Student: Here are a secreted protein from Actinomadura, possibly just one domain, and a nanobody designed against it.

Target: MRAWGQPAVLALAAAATVGLASPAPAPASAGSGSGAVKTSRFSVPYGRSSMKGTVTWYADRAVFTTTEVAADGCHVFAYVAGGRSKERTTRNIYCDTTRRRTVTLKVTSPNVALVSLYSFDLSGISSSCYPVRGVCDRPVLVTP

Starting binder: EVQLVESGGGLVQAGGSLRLSCVASGIDGGLELVAWYRQPPGNERDWVATIYEDLTKYADSVKGRFTVSRDNAKNTLYLQMNSLEPEDTATYYCWDLDRKIWGQGTLVTVSS

Structure prediction before any mutation:
Amino acid sequence: MRAWGQPAVLALAAAATVGLASPAPAPASAGSGSGAVKTSRFSVPYGRSSMKGTVTWYADRAVFTTTEVAADGCHVFAYVAGGRSKERTTRNIYCDTTRRRTVTLKVTSPNVALVSLYSFDLSGISSSCYPVRGVCDRPVLVTP
Amino acid sequence: EVQLVESGGGLVQAGGSLRLSCVASGIDGGLELVAWYRQPPGNERDWVATIYEDLTKYADSVKGRFTVSRDNAKNTLYLQMNSLEPEDTATYYCWDLDRKIWGQGTLVTVSS
Repeated sequence: MRAWGQPAVLALAAAATVGLASPAPAPASAGSGSGAVKTSRFSVPYGRSSMKGTVTWYADRAVFTTTEVAADGCHVFAYVAGGRSKERTTRNIYCDTTRRRTVTLKVTSPNVALVSLYSFDLSGISSSCYPVRGVCDRPVLVTP
Repeated sequence: EVQLVESGGGLVQAGGSLRLSCVASGIDGGLELVAWYRQPPGNERDWVATIYEDLTKYADSVKGRFTVSRDNAKNTLYLQMNSLEPEDTATYYCWDLDRKIWGQGTLVTVSS
């Protein structure tokens, strides 16, 4: 169990449970007909740092392709995916650099993802992504 | 439910030292992304230091005087404070990013 103390954590858990009726055909294009690869685009700025890219939704995984920009010190780039199996997470930490990354989180029938960017004082910003939407939600500030 | 408890605060003369501890209880996993914050009387909380694995970072006002460290076996975060100044007077808190929880705080008073 995770006590995140913010609505995004509860929304992620709730979305995961509601979205498990049946896996959509994968891959599917974002906003297009059934059977195509679905994608969701995110753009998460925080100061001069950012995470920009896409999450591609497959039957057994979520794949993030992200340009991770760490400016003005070290930043944490965090990824979460949930679905019909155990939630999976990972993160990358960089200082004063830019990296293009592919992150794969193996989750059965993934139906929700969270991309988060934190500065090293652990304040930051997060965006929620869903396969039924071609664009992830507007980023929400996360403060200690 | 996880709780963080800070300890080690007290009254100390300028130039002195204190070591603060932040102990996690009720935890199913370790502390990974944890920071020290401080709140001077009548002011907002200010970031002090963060530790992740072997990477540590400090606010400019405490660099060279404060050291953060962690004992994973004890789920304990430490803040060693040296060369204390009256402006270091504050309630010190630890913050766990993954769980979004604060400790209760420990008061440090540095007399001039």

How does the nanobody sit?

Tutor: Every structure and binding effect here is predicted; none is measured. Numbering is sequential, without an antibody scheme. The binder's CDRs cover a largely hydrophobic target patch including Val76, Ile93, Tyr118, Phe120 and Leu122. Binder Glu32 and Asp98 form salt bridges with target Arg91, while the framework reaches target Asp121 and Pro144.

Student: Binder Tyr52 touches target Ile93, Lys57 touches target Phe120, and Asp98 pairs with target Arg91. What would you expect from Y52E+K57V+D98S?

Tutor: Much weaker predicted binding, with no reliable pose. Losing a salt bridge and aromatic packing together may explain it.

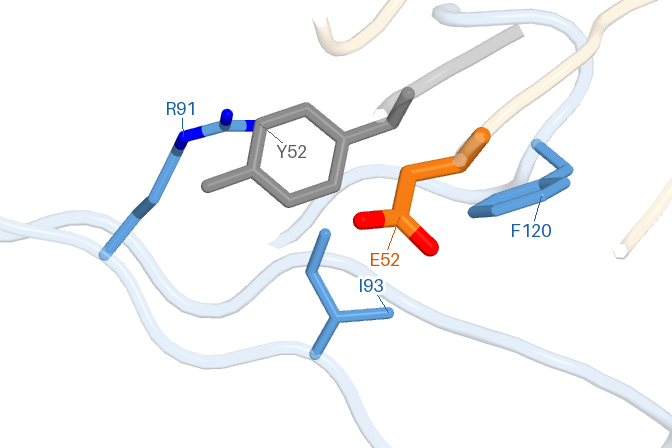
Y52E near target Arg91, Ile93 and Phe120, with old side chains gray, new ones orange and target residues blue. Dashes in these pictures mark polar contacts in a single prediction; the description keeps to bonds found in a majority of the models.

Student: Binder Ala35 and Thr50 contact target Leu122, and Thr50 also packs against target Phe120 and hydrogen-bonds to its backbone. Which way does affinity move with A35G+T50I+D98M?

Tutor: Sharply downward in the prediction, and the pose is uncertain. Isoleucine lacks threonine's hydroxyl and methionine lacks aspartate's charge, so two polar anchors probably go.

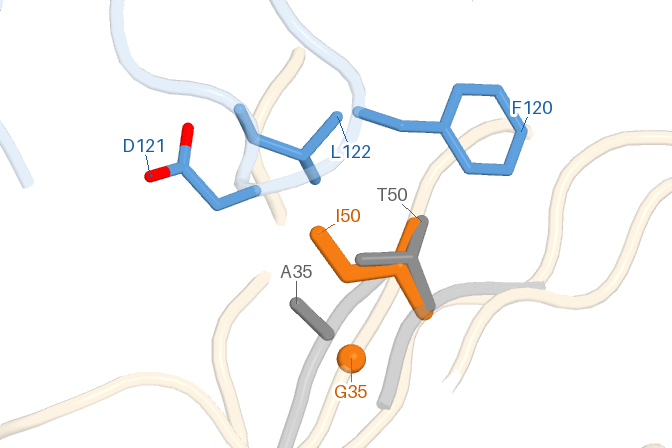
T50I and A35G on the earlier pose, near target Phe120, Asp121 and Leu122.

Student: Binder Leu33 meets target Val76, Arg91 and Leu122. Does L33V+A35V+D98G raise, lower or preserve binding?

Tutor: It lowers predicted binding greatly, leaving no convincing placement. Valine may reach less far than leucine, but a salt bridge goes too.

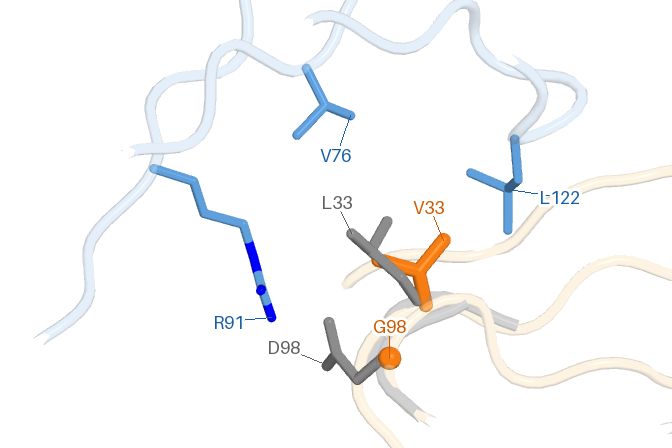
D98G and L33V on the earlier pose, near target Val76, Arg91 and Leu122.

Student: Binder Tyr52 rests on target Ile93, and Leu97 on target Tyr118 and Leu122. Does Y52H+L97V at least match the running best?

Tutor: It is predicted to surpass it, and becomes the running best. His52 touches target Ile93 and Phe120, while Val97 keeps only target Leu122. The pose shifts: binder Leu33 leaves target Arg91 for Ile93 and Phe120, and binder Tyr37 trades its hydrogen bond to target Asp121 for contact with Leu122. Smaller side chains may permit this reseating, though neither substitution is isolated.

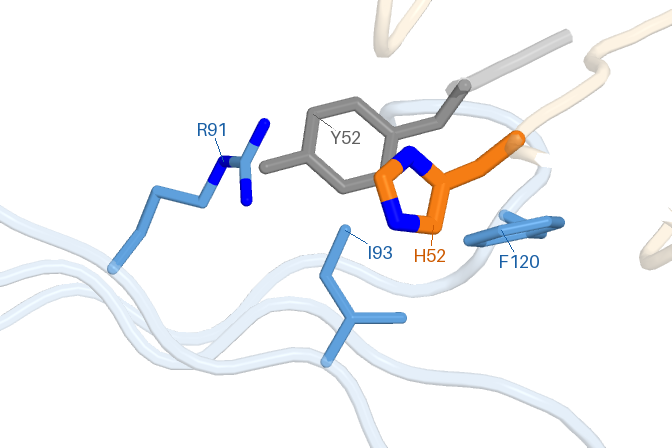
Y52H near target Arg91, Ile93 and Phe120.

Student: With binder Leu33 now on target Ile93 and Phe120, and Asp98 still bridging to target Arg91, what is your verdict on L33Q+D98S?

Tutor: Very unfavourable; predicted binding drops and no clear pose emerges. Glutamine probably suits those oily neighbours poorly, and serine carries no charge.

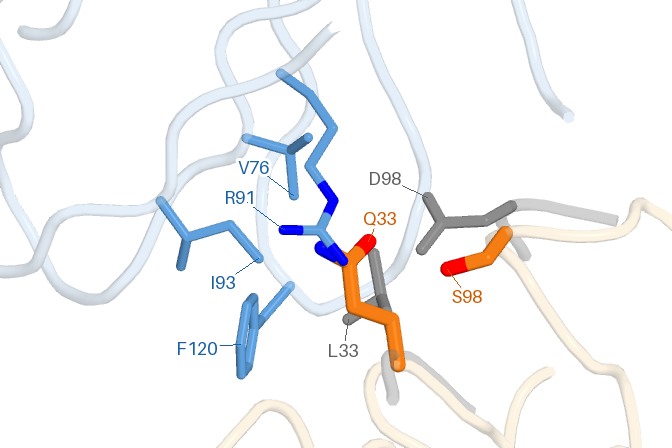
L33Q and D98S on the earlier pose, near target Val76, Arg91, Ile93 and Phe120.

Student: Binder Leu33 and Lys57 lean on target Phe120, which Thr56 only grazes. Does L33T+T56S+K57A bind more tightly?

Tutor: No, predicted binding is far weaker, without a dependable pose. Shortening these side chains may strip cover from target Phe120.

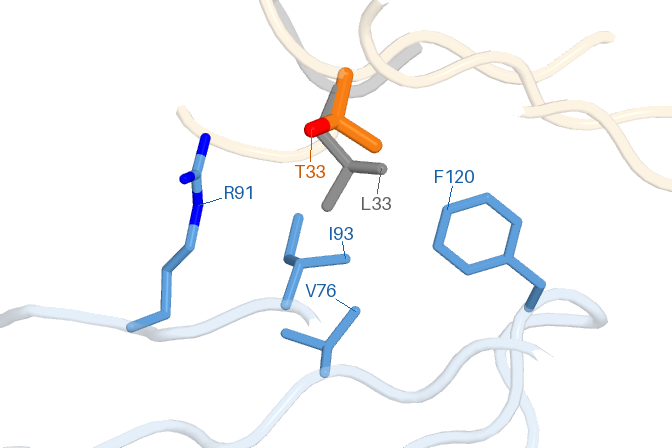
L33T on the earlier pose, near target Val76, Arg91, Ile93 and Phe120.

Student: Binder Ala35 now just brushes target Leu122. What should L33N+A35G do?

Tutor: Probably weaken binding greatly; the predicted placement is unreliable. Asparagine is near leucine in size but polar, and glycine may loosen the backbone.

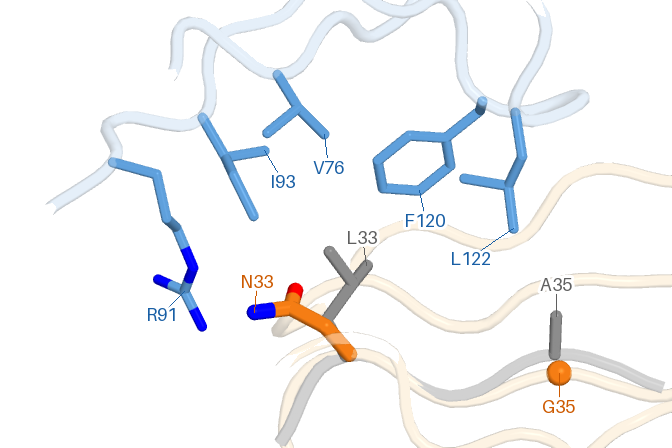
L33N and A35G on the earlier pose, near target Val76, Arg91, Ile93, Phe120 and Leu122.

Student: Binder Leu55 lies against target Cys74, Cys95 and Phe120, and Trp95 against target Pro144. Where does L33Y+L55P+W95Y take affinity?

Tutor: Far downward, as modelled, with no settled pose. Tyrosine may crowd position 33, and proline could distort CDR2.

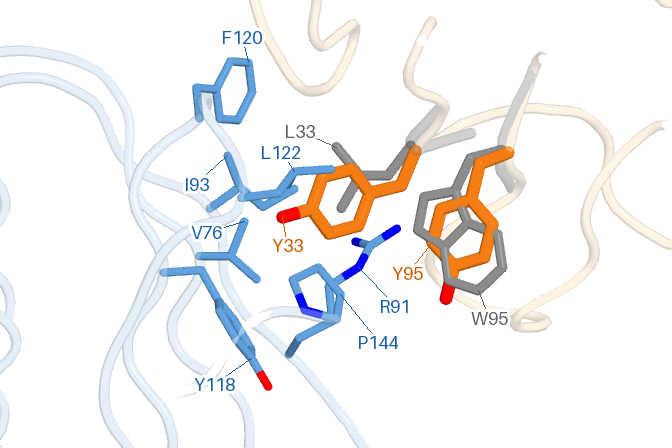
L33Y and W95Y on the earlier pose, with target residues including Ile93, Phe120 and Pro144.

Student: Binder Thr50 hydrogen-bonds to target Phe120, and Val97 touches target Leu122. Consider T50E+V97I: is binding raised, lowered or preserved?

Tutor: Greatly lowered in the prediction, and the pose is doubtful. Glutamate may bury a charge where a small hydroxyl fitted, though isoleucine could contribute.

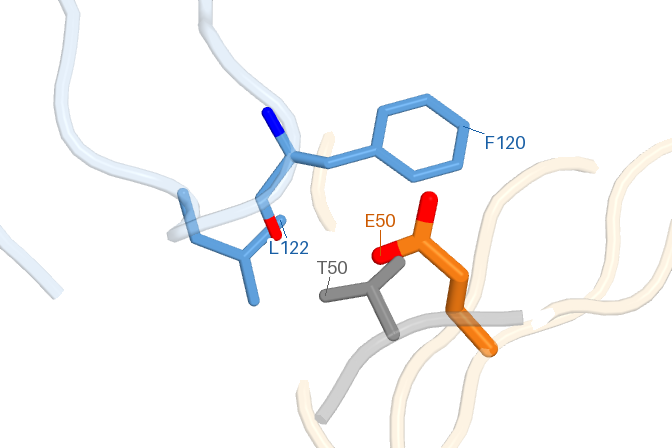
T50E near target Phe120 and Leu122.

Student: Binder Asp54 has no steady contact, Thr56 skims target Phe120, and Val97 touches target Leu122. Does D54S+T56I+V97F clear the bar?

Tutor: Yes, by a wide predicted margin, making it the running best. Phe97 packs against target Val76, Arg91, Tyr118 and Leu122, while Ser54 and Ile56 add no contacts. Binder Thr50 gains target Leu122, though His52 loses target Phe120. The ring plausibly fills a hydrophobic hollow, but its contribution is not isolated.

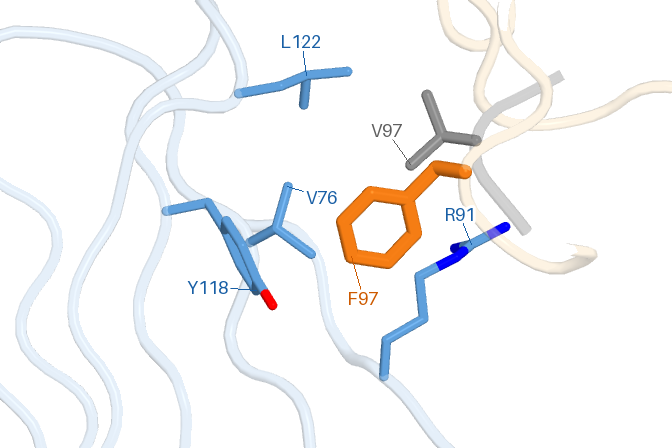
V97F near target Val76, Arg91, Tyr118 and Leu122.

Student: Binder Leu33 now spans target Val76, Arg91, Ile93 and Phe120, with Leu55 and Phe97 packed as described. Your verdict on L33Q+L55F+F97L?

Tutor: Strongly unfavourable in the prediction, with no trustworthy pose. Three hydrophobic contacts change together, so any could be responsible.

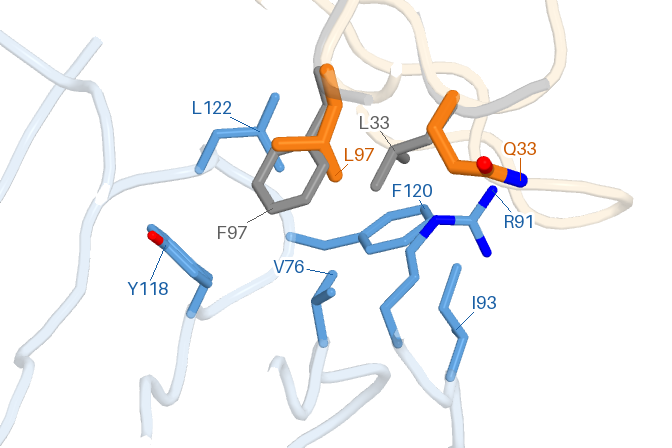
F97L and L33Q on the earlier pose, with target residues including Val76, Tyr118 and Phe120.

Student: Binder Trp95 sits on target Pro144, and Asp98 pairs with target Arg91. Does W95R+D98R bind more tightly?

Tutor: No, computed binding is much weaker, and the placement is unclear. Binder Arg98 would likely repel target Arg91, and position 95 loses its ring.

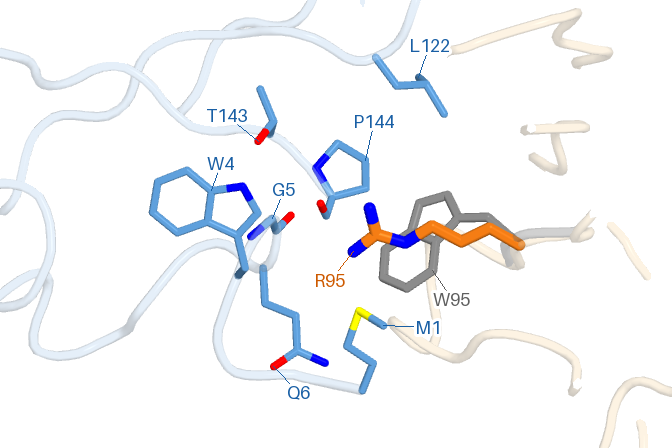
W95R on the earlier pose, with target residues including Leu122 and Pro144.

Student: Binder Ala35 grazes target Leu122, while Thr50 and Leu55 flank target Phe120. What do you expect of A35F+T50I+L55K?

Tutor: A large predicted weakening, with a shifted pose. Phe35 and Ile50 touch target Phe120, but position 50 loses its hydrogen bond and Lys55 finds no steady partner. Binder Tyr37 now bonds to the Phe120 backbone, while binder Leu33 loses target Val76 and Phe120. Added bulk may displace the original packing.

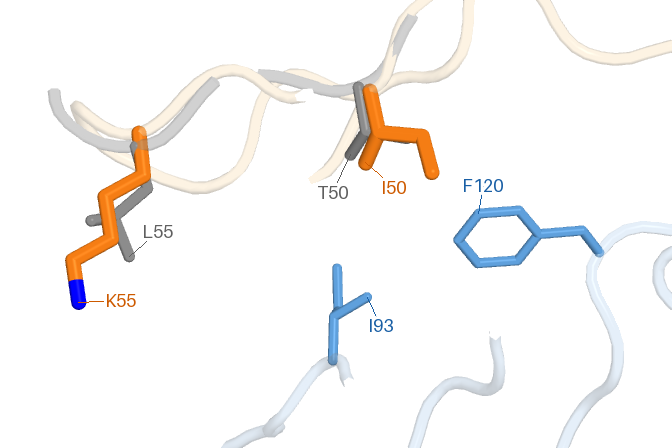
T50I and L55K near target Ile93 and Phe120, with the old binder laid onto the new pose.

Student: Binder Lys100 touches target Gln6 and makes a backbone hydrogen bond to it. Which way does affinity go with L33N+D98G+K100R?

Tutor: Steeply downward in the model, with no credible pose. Arginine keeps lysine's charge, so the lost leucine and aspartate seem likelier causes.

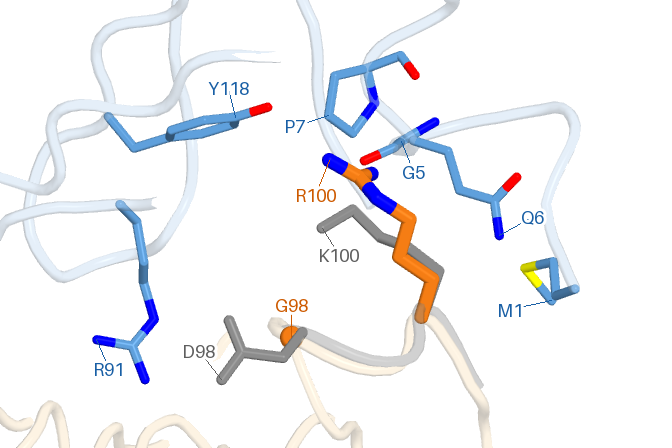
K100R and D98G on the earlier pose, with target residues including Gln6 and Arg91.

Student: Binder Leu33 and Leu55 contact target Phe120, and Ile56 hardly does. Does L33W+L55P+I56T raise, lower or preserve binding?

Tutor: It lowers predicted binding greatly, leaving the pose unresolved. Tryptophan may be too large here, though proline confounds that reading.

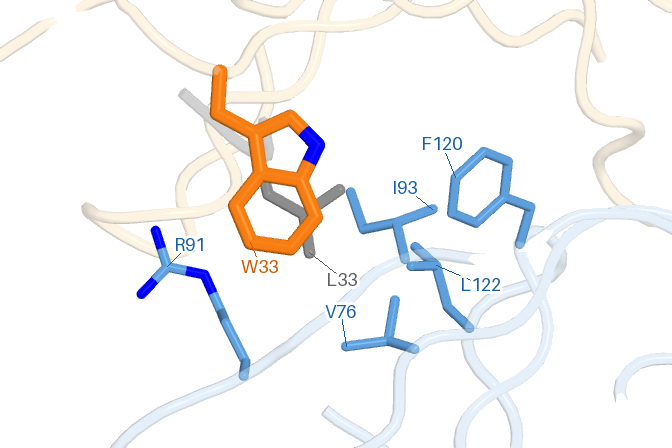
L33W near target Val76, Arg91, Ile93, Phe120 and Leu122.

Student: Binder Glu32 bridges to target Arg91, Leu55 covers target Cys74 and Cys95, and Phe97 spans target Val76 to Leu122. Does E32L+L55Y+F97S match the running best?

Tutor: No, it is predicted to fall far short. The pose shifts: Leu32 only brushes target Arg91, Tyr55 moves to target Ile93, and Ser97 retains only target Leu122. Losing both a charge pair and the ring's packing probably matters.

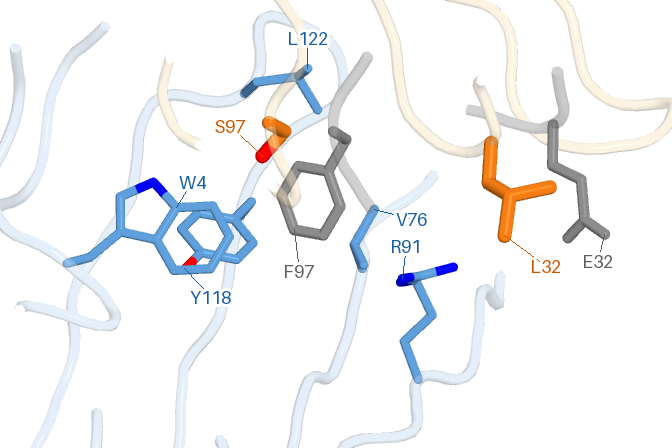
F97S and E32L near target Trp4, Val76, Arg91, Tyr118 and Leu122.

Student: Which design comes out best overall?

Tutor: The one carrying Y52H+D54S+T56I+L97F, predicted to bind far better than the start, with a confidently modelled interface.

Final binder: EVQLVESGGGLVQAGGSLRLSCVASGIDGGLELVAWYRQPPGNERDWVATIHESLIKYADSVKGRFTVSRDNAKNTLYLQMNSLEPEDTATYYCWDFDRKIWGQGTLVTVSS

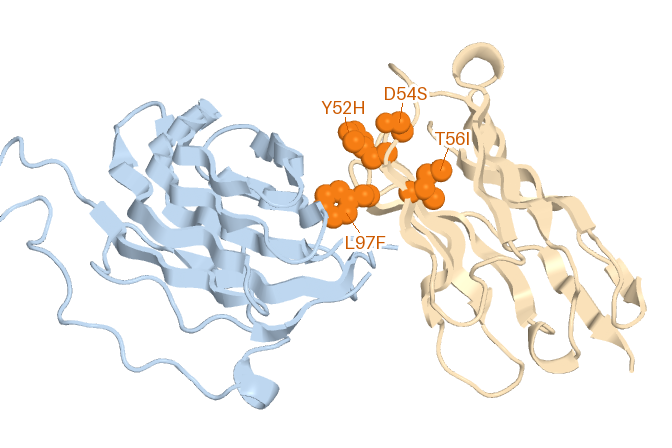
The final complex, with the target pale blue, the binder pale orange and side chains that differ from the start as orange spheres.

Student: So what does this target want?

Tutor: The predictions favor hydrophobic packing edged by polar anchors. On the binder, that means leucine at 33 over target Val76, Ile93 and Phe120, leucine at 55 against target Cys74 and Cys95, and phenylalanine at 97 reaching target Tyr118 and Leu122. Histidine suits 52 and tryptophan 95. Keep binder Glu32 and Asp98 for target Arg91, and Thr50 for the target's Phe120 backbone. Avoid polar, smaller or aromatic replacements at 33, proline or lysine at 55, losing the hydroxyl at 50, and removing either acid. Since every variant combines substitutions, these single-position preferences remain inferences.